A nanobody against a DUF3850 domain-containing protein

Let's begin with a tryptophan. It lay on a strand of our target, a DUF3850 domain-containing protein, and its broad indole ring offered a nanobody both a surface to lean on and a hydrogen-bond donor. All the structures here were computed, and the effect of each sequence change was inferred from those models, with nothing measured.

The target sequence, possibly one domain of the protein: MAKVQELKIAPEFMEAQLNGLKNFEIRKNDRNFEVNDMLWLREWSNGEYTGRSASVSVTYITDYKQRPGYVVLSTRPVQLDTKNIVGKPIY

The starting nanobody: QVQLQESGGGLVQAGGSLRLSCAASGSSISSYEMTWYRQAPGKQREWVATMSFFGLISYASSVEGRFTLSRDNAKNTVYLQMNSLKPEDTAVYYCNLQRGLRQYWGQGTQVTVSS

Here is the predicted structure of the unmutated complex.
Amino acid sequence: MAKVQELKIAPEFMEAQLNGLKNFEIRKNDRNFEVNDMLWLREWSNGEYTGRSASVSVTYITDYKQRPGYVVLSTRPVQLDTKNIVGKPIY
Amino acid sequence: QVQLQESGGGLVQAGGSLRLSCAASGSSISSYEMTWYRQAPGKQREWVATMSFFGLISYASSVEGRFTLSRDNAKNTVYLQMNSLKPEDTAVYYCNLQRGLRQYWGQGTQVTVSS
Repeated sequence: MAKVQELKIAPEFMEAQLNGLKNFEIRKNDRNFEVNDMLWLREWSNGEYTGRSASVSVTYITDYKQRPGYVVLSTRPVQLDTKNIVGKPIY
Repeated sequence: QVQLQESGGGLVQAGGSLRLSCAASGSSISSYEMTWYRQAPGKQREWVATMSFFGLISYASSVEGRFTLSRDNAKNTVYLQMNSLKPEDTAVYYCNLQRGLRQYWGQGTQVTVSS
């Protein structure tokens, strides 16, 4: 089942994320990340959240040439514009 | 484009309550990360609370337990219920919606808490 995972992200990487340049995460796989998991990326600086965040979905996962226990998560921004189709809820 | 109108600020005595509203037009608020910030005179802007567009909510430690963030999609409005107000909550409160490069701000609403 798809999960929602909260992750801290440094301001430099949040800026790239919001600009559409950074569409991946490199993380220790301590959460059993799966394709279709949703990530709530929250900007963290100097020991506190700044308030900026971004929501993305995991589209692809690989551990190719990573240190043991690390994965690369491919991501894209979550789309909800079509979820109000009449007759059948779609997520 | 998206426009945000904040309302509900005012003067209140310590221990009192206010409910701030952020009403959006031009797009659905459920498509955005929503954040309340506040700024007191001579101070840096401070994060207050964030709702992800999935509806996950987090609060700054200074307000947790006293403030409650909620959303009414039918009215395209986000609310900040502020209880047990303290003089240090005095600030202009700003609503922000963000998705990628798209970011919108309201003009702010003044909250003044007298002792």

Numbering runs sequentially along each chain, with no antibody scheme. That tryptophan was the target's Trp40, and its companions on the strands were Val4, Met38, Leu39, Arg42, Ser53 and Ser55. Loops supplied Glu48 through Gly51, along with Val78 and Leu80, and a helix supplied Leu18.

At the start, the binder's CDR2 laid Thr50, Ser52, Leu56 and Ser58 against Trp40, while Phe53 and Phe54 covered neighbouring nonpolar side chains. Glu33 of CDR1 hydrogen-bonded to the target's Trp40, Ser53 and Ser55. The framework's Tyr37 and Trp47 met the loop around Gly51, and CDR3 reached Leu18. A script built each mutant from the best design so far, which I'll call the incumbent.

1. With tryptophan in place of Phe54 in CDR2, the binder was predicted to hold the target less firmly. Phenylalanine had rested on the target's Val4, Met38, Ser55 and Val78. The larger ring kept the first three and reached Trp40 and Gly87, but left Val78. Elsewhere, the binder's Tyr37 gained a hydrogen bond to the target backbone, while its Thr50 lost one and Glu33 loosened its packing. Perhaps the extra bulk unsettled the neighbours. The starting design remained the incumbent.

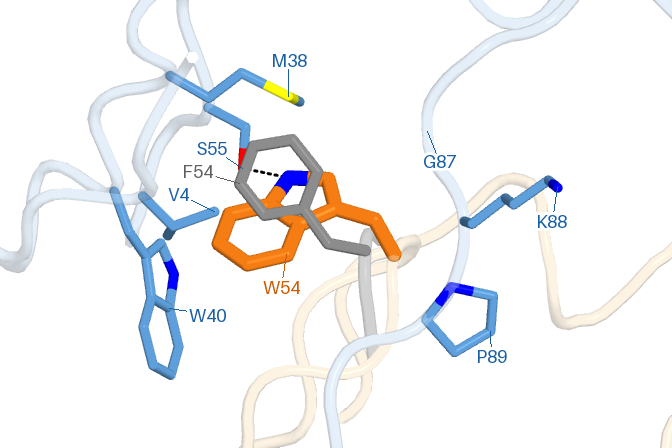
Tryptophan in place of Phe54, with the old side chain gray, the new one orange and the target's residues blue, including Val4, Met38, Trp40 and Ser55. In every panel, a dashed line is a polar contact in that particular model; the text goes by what most predictions agree on, which may be fewer bonds.

2. Here's what glycine in place of Phe54, lysine in place of Leu56 and phenylalanine in place of CDR3's Gly100 did together: they sharply lowered predicted affinity. No reliable pose emerged, so we have only the old contacts to consider. Phe54 and Leu56 had covered the target's Val4, Met38, Trp40 and Val78 between them, while Gly100 merely grazed Leu18. Removing a ring and bringing a charge to that greasy surface could both have hurt, but the three substitutions could not be separated. None was kept.

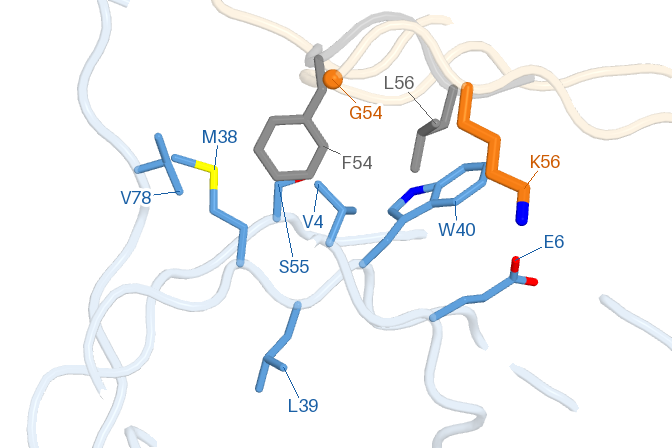
Glycine in place of Phe54 and lysine in place of Leu56, laid onto the earlier pose near the target's Val4, Met38, Trp40 and Val78.

3. Basically, leucine in place of Phe54, with aspartate in place of Gly100, pushed predicted binding downward. Leucine still touched the target's Val4 and Met38 but fell short of Ser55 and Val78, and the aspartate only brushed Leu18 and Pro77. The binder's Glu33 also lost packing, and its Thr50 lost a hydrogen bond. Reduced coverage at position 54 was a plausible cause, though the new charge may have contributed. The incumbent stayed.

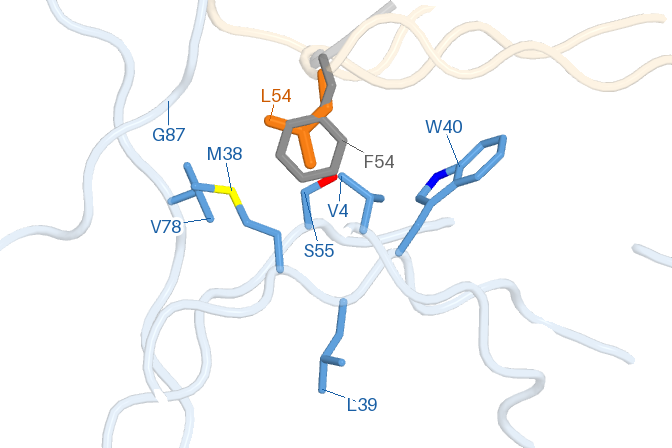
Leucine in place of Phe54, shown with the target's Val4, Met38, Ser55 and Val78.

4. For aspartate in place of Ser30 in CDR1, the computed verdict was beneficial. Serine had only skimmed the target's Leu80, and aspartate made no lasting contact at all. The one other difference was that the binder's Phe53 came off the target's Ser55. The contacts did not explain this gain. The mutant became the incumbent, carrying Asp30 forward.

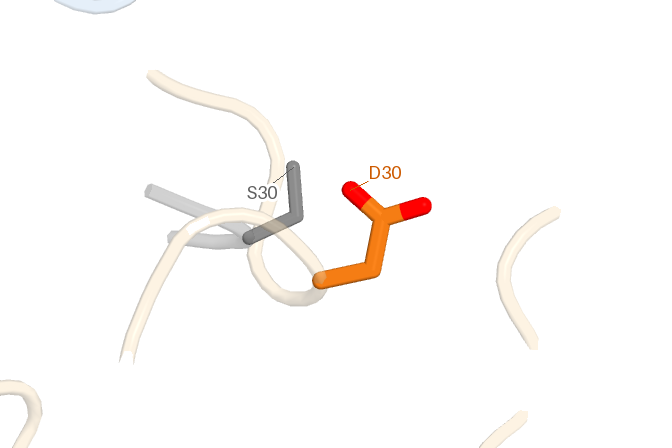
Aspartate in place of Ser30, with no target residue near enough to draw.

5. With glutamate in place of Ser27 and tryptophan in place of Phe54, the binder was expected to bind far less avidly than the incumbent. Position 27, in CDR1, made no stable contact either way. Tryptophan again gave up the target's Val78, this time adding Leu39 and Trp40, and the binder's Thr35 slipped off Gly51. The direction matched the first mutant, but these modest rearrangements hardly accounted for so large a drop, and the glutamate's share was unknown. Both substitutions were dropped.

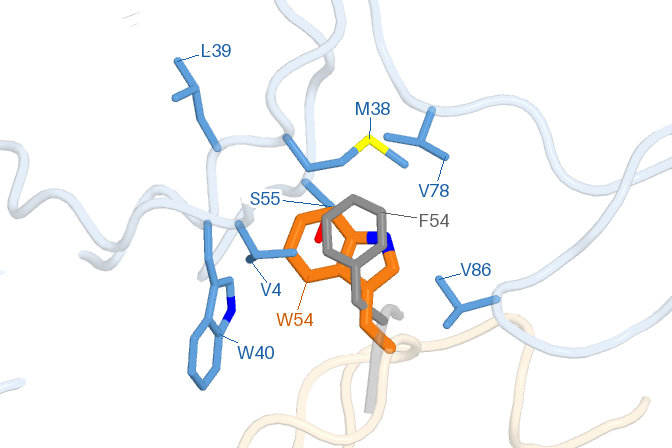
Tryptophan in place of Phe54, shown with the target's Val4, Met38, Leu39, Trp40, Ser55 and Val78.

6. The sequence containing phenylalanine in place of Ser52 and leucine in place of Phe53, both in CDR2, was predicted to bind much more loosely. It yielded no trustworthy complex. Little Ser52 had sat directly against the target's Trp40, and Phe53 had covered Val78 and Leu80. I suspect there was no room for a ring at position 52, although the leucine was never tested alone. We kept the incumbent.

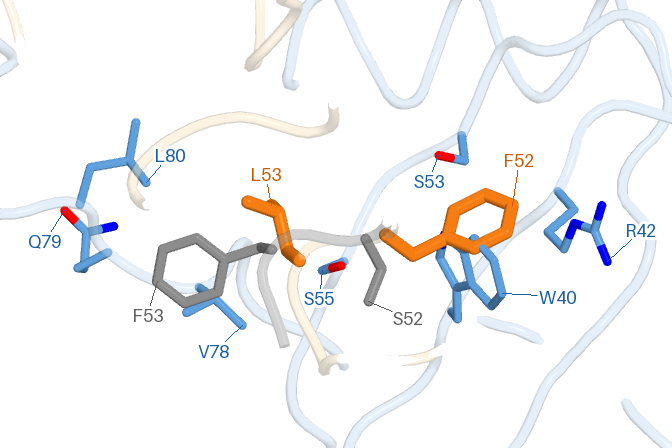
Phenylalanine in place of Ser52 and leucine in place of Phe53, laid onto the earlier pose beside the target's Trp40, Val78 and Leu80.

7. With valine in place of Phe54, the modelled binder held the target less firmly. Of the ring's partners on the target, Val4, Met38, Ser55 and Val78, only Met38 remained. The binder shifted, gaining a hydrogen bond from its Gln98 to the backbone of the target's Ser53, but losing some packing at Glu33 and Thr35. Valine was apparently too short to span this patch, and Phe54 stayed.

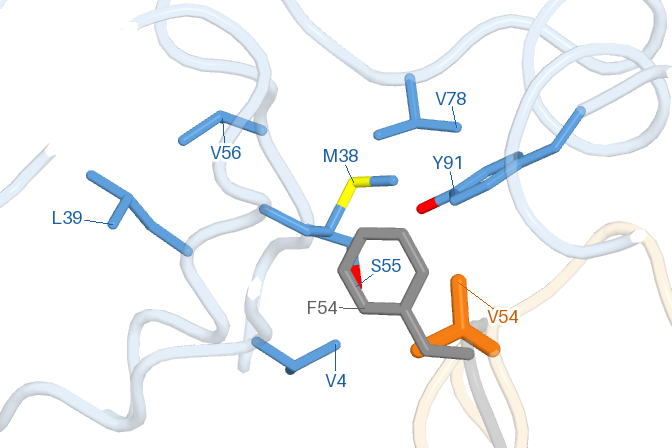
Valine in place of Phe54, shown with the target's Val4, Met38, Ser55 and Val78.

8. Now take proline in place of Ser31, isoleucine in place of Leu56 and isoleucine in place of Leu101, one in each CDR: together they raised predicted affinity. Proline kept serine's contact with the target's Leu80 and may have stiffened CDR1. Ile56 stayed on Trp40 but left Val4, and position 101 moved from Asn19 to the nonpolar Leu18.

The whole pose adjusted as well. The binder's Phe53 regained Ser55, Phe54 added Leu39, and Gln98 hydrogen-bonded to the backbone of the target's Ser53, while Glu33 lost some packing and its bond to Ser55. No single substitution could claim the credit, and all three went into the new incumbent.

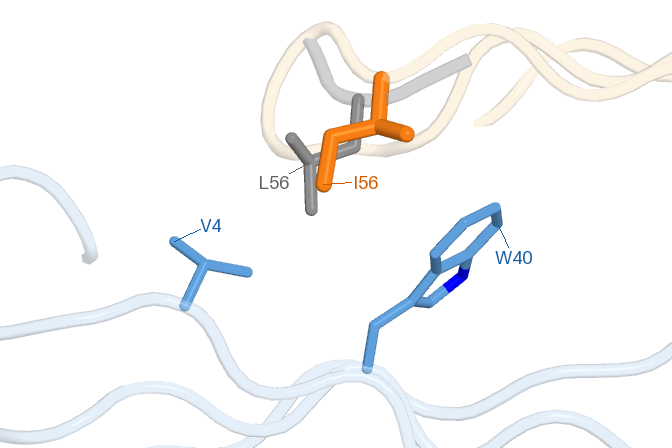
Isoleucine in place of Leu56, beside the target's Val4 and Trp40.

9. Putting valine in place of Ile56 pushed predicted binding downward. Both side chains lay against the target's Trp40, and the only contact lost was a distant one, between the binder's Ile101 and Leu18. Valine is one carbon shorter, so it may have covered the indole less fully, though the contacts did not settle that. Ile56 was retained.

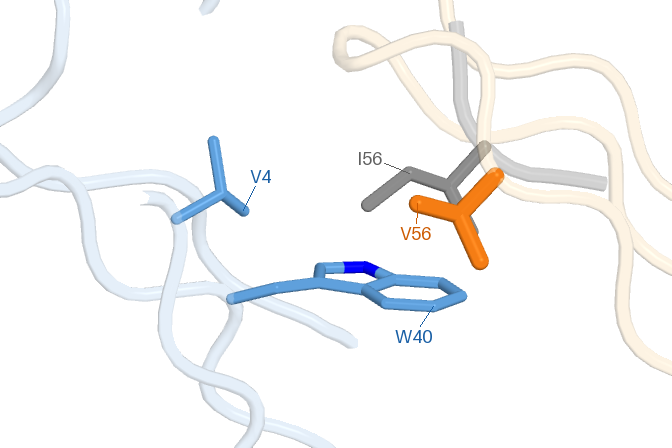
Valine in place of Ile56, beside the target's Val4 and Trp40.

10. For serine in place of Thr35 in CDR1, the computed verdict was essentially neutral. By now threonine only grazed the target's Gly51, and serine had no consistent partner. The pose moved somewhat, but the missing methyl group seemed to have contributed little. The incumbent kept its place, and its threonine.

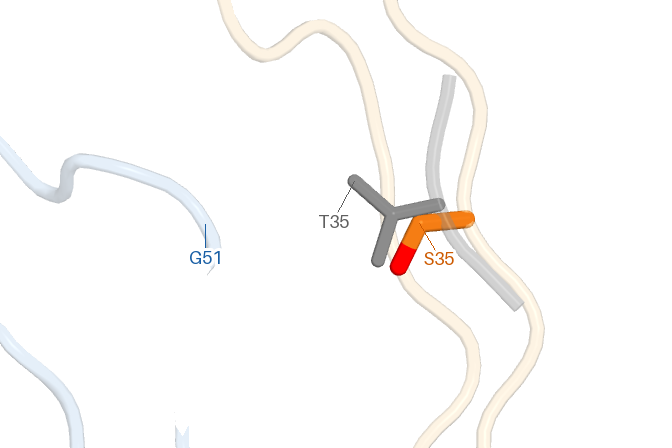
Serine in place of Thr35, near the target's Gly51.

11. With serine in place of Tyr32, threonine in place of Ser52 and aspartate in place of Phe53, the binder was expected to bind far less avidly. Position 32, in CDR1, lost the target's Leu80, while Thr52 stayed on Trp40. Asp53 hydrogen-bonded to Ser55 but abandoned the packing on Val78. As the pose shifted, the binder's Glu33 and Thr50 both lost their contacts with Trp40 and found new backbone hydrogen bonds. Those polar gains probably could not repay the nonpolar surface uncovered by removing two rings. All three substitutions were discarded.

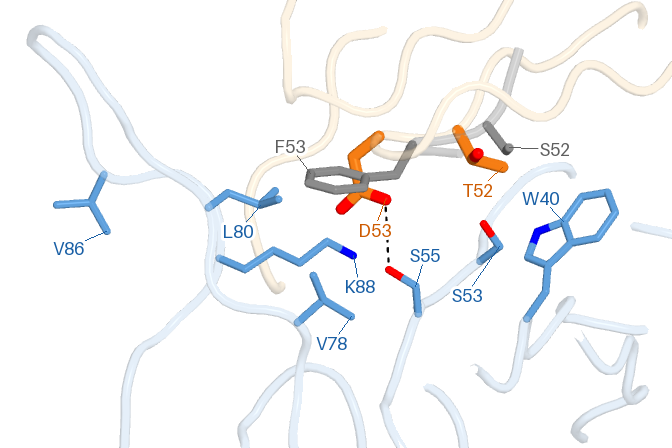
Aspartate in place of Phe53 and threonine in place of Ser52, with the target's Trp40, Ser55, Val78 and Leu80.

12. The sequence containing tyrosine in place of Phe54 bound much more loosely in the prediction. Phenylalanine had been touching the target's Val4, Met38, Leu39, Trp40, Ser55 and Val78. Tyrosine kept only Val4, and the binder moved so that its Phe53 met Met38. The sole chemical difference was a hydroxyl at the ring's tip, which presumably found neither room nor a good partner in this largely nonpolar patch. The incumbent was unchanged.

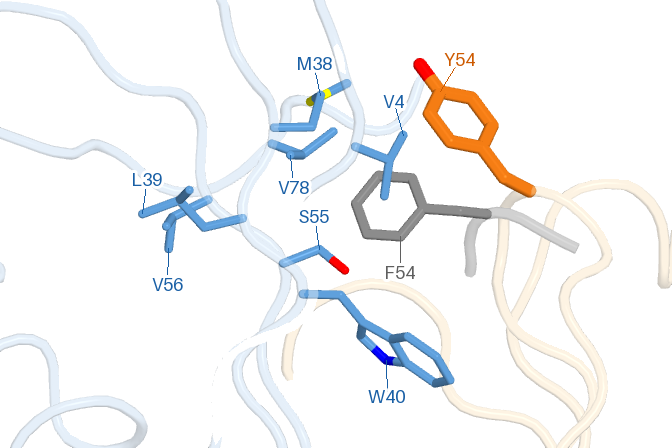
Tyrosine in place of Phe54, shown with the target's Val4, Met38, Leu39, Trp40 and Val78.

13. With isoleucine in place of Phe53 and tryptophan in place of Phe54, the binder was predicted to hold the target more firmly. Ile53 kept the target's Ser55 and Val78 and added Leu80. Trp54 sat on Val4, Met38, Trp40 and Ser55, giving up Leu39 and Val78, and the binder's Ile101 came off Leu18.

Remember that both earlier mutants carrying Trp54 had lost, each with phenylalanine next door. A smaller, branched neighbour may have let the indole settle while still covering Val78. But isoleucine was never tried alone, and the background had changed too. The pair went forward together as the incumbent.

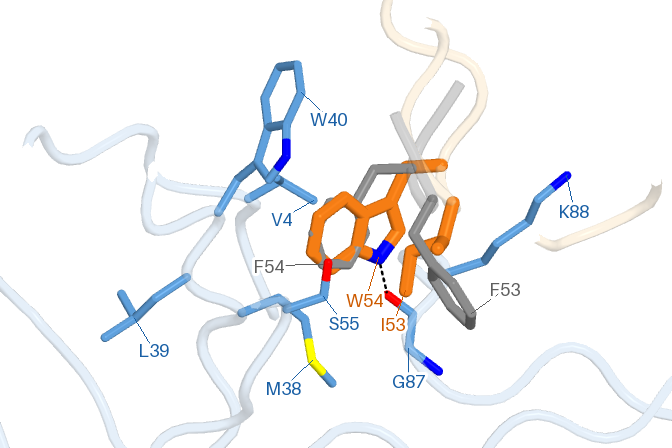
Isoleucine in place of Phe53 and tryptophan in place of Phe54, with the target's Val4, Met38, Trp40 and Ser55.

14. Here's what valine in place of Glu33 did: it lowered predicted affinity drastically. The CDR1 glutamate had hydrogen-bonded to the target's Trp40 and Ser53, and with valine no dependable pose was found. A short hydrocarbon side chain cannot accept those bonds, so this single substitution suggested that they anchored the interface. Glu33 stayed.

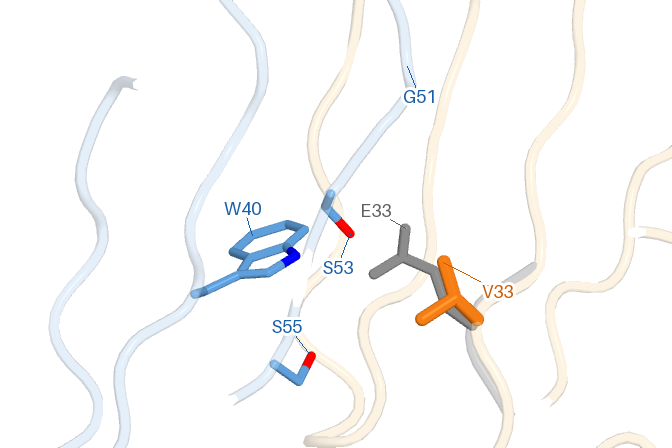
Valine in place of Glu33, laid onto the earlier pose near the target's Trp40, Ser53 and Ser55.

15. Basically, isoleucine in place of Ser58 in CDR2 pushed predicted binding steeply downward. Serine had hydrogen-bonded to the target's Arg42, whereas isoleucine simply pressed against Arg42 and Trp40. The binder's Ile101 recovered Leu18, but its Trp47 lost Glu48, Thr50 lost Trp40 and Ile56 lost Val4. The added bulk seemed to displace the neighbours while also sacrificing a polar contact. The substitution was not kept.

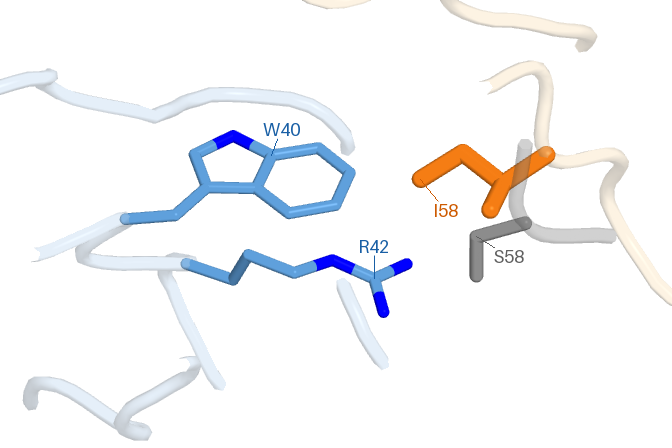
Isoleucine in place of Ser58, beside the target's Trp40 and Arg42.

16. For asparagine in place of Ser58, with threonine in place of Ile101, the computed verdict was detrimental. Asparagine preserved the hydrogen bond to the target's Arg42 and added packing on Arg42 and Trp40. Position 101 scarcely reached Leu18 with either side chain. The loss was milder than with Ile58, which would fit a position preferring something both polar and small, although the threonine may have played a part. The incumbent stood.

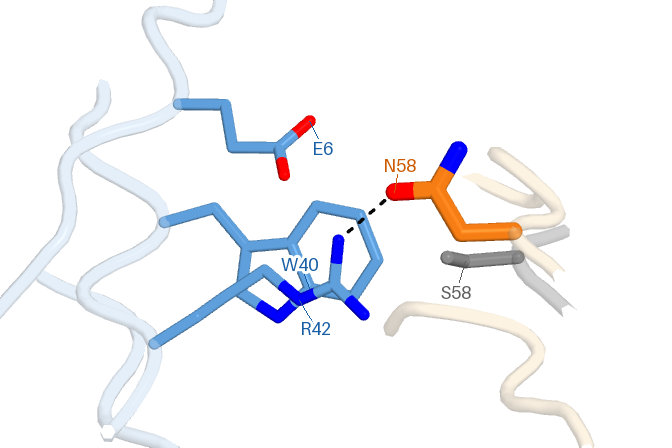
Asparagine in place of Ser58, with the target's Glu6, Trp40 and Arg42.

The best design overall was therefore mutant 13, carrying Asp30, Pro31, Ile53, Trp54, Ile56 and Ile101. It was predicted to bind far better than the starting nanobody, and its interface was modelled with confidence.

The final sequence: QVQLQESGGGLVQAGGSLRLSCAASGSSIDPYEMTWYRQAPGKQREWVATMSIWGIISYASSVEGRFTLSRDNAKNTVYLQMNSLKPEDTAVYYCNLQRGIRQYWGQGTQVTVSS

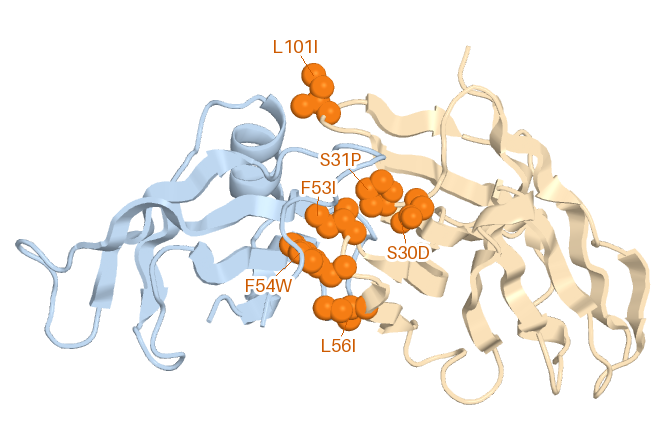
The whole final complex, with the target pale blue, the binder pale orange and the side chains that differ from the start as orange spheres.

So what did this target want? The predictions favored a binder built around the target's Trp40, with Glu33 hydrogen-bonding to it and to Ser53, and with Thr50, a small Ser52 and Ile56 lying against it. Beside that, they favored a large, mostly nonpolar ring at binder position 54 over Val4 and Met38: phenylalanine, or tryptophan when accompanied by Ile53. Position 53 suited a hydrophobic side chain on Val78 and Leu80, and position 58 a small polar one facing Arg42.

Around the edge, the best model had the binder's Pro31 and Tyr32 on Leu80, Tyr37 and Trp47 on the loop around Gly51, and Gln98 bonded to the backbone of the target's Ser53. Asp30 helped for reasons the contacts did not reveal.

The predictions argued against removing the hydrogen-bonding group at binder position 33, shrinking position 54 or giving it a hydroxyl, shortening Ile56, and enlarging Ser58. Less certainly, since these came with other substitutions, they disfavored a ring at 52 and charges at 53 or 56. They also suggested choosing positions 53 and 54 together, because the same tryptophan appeared in both losing and winning designs.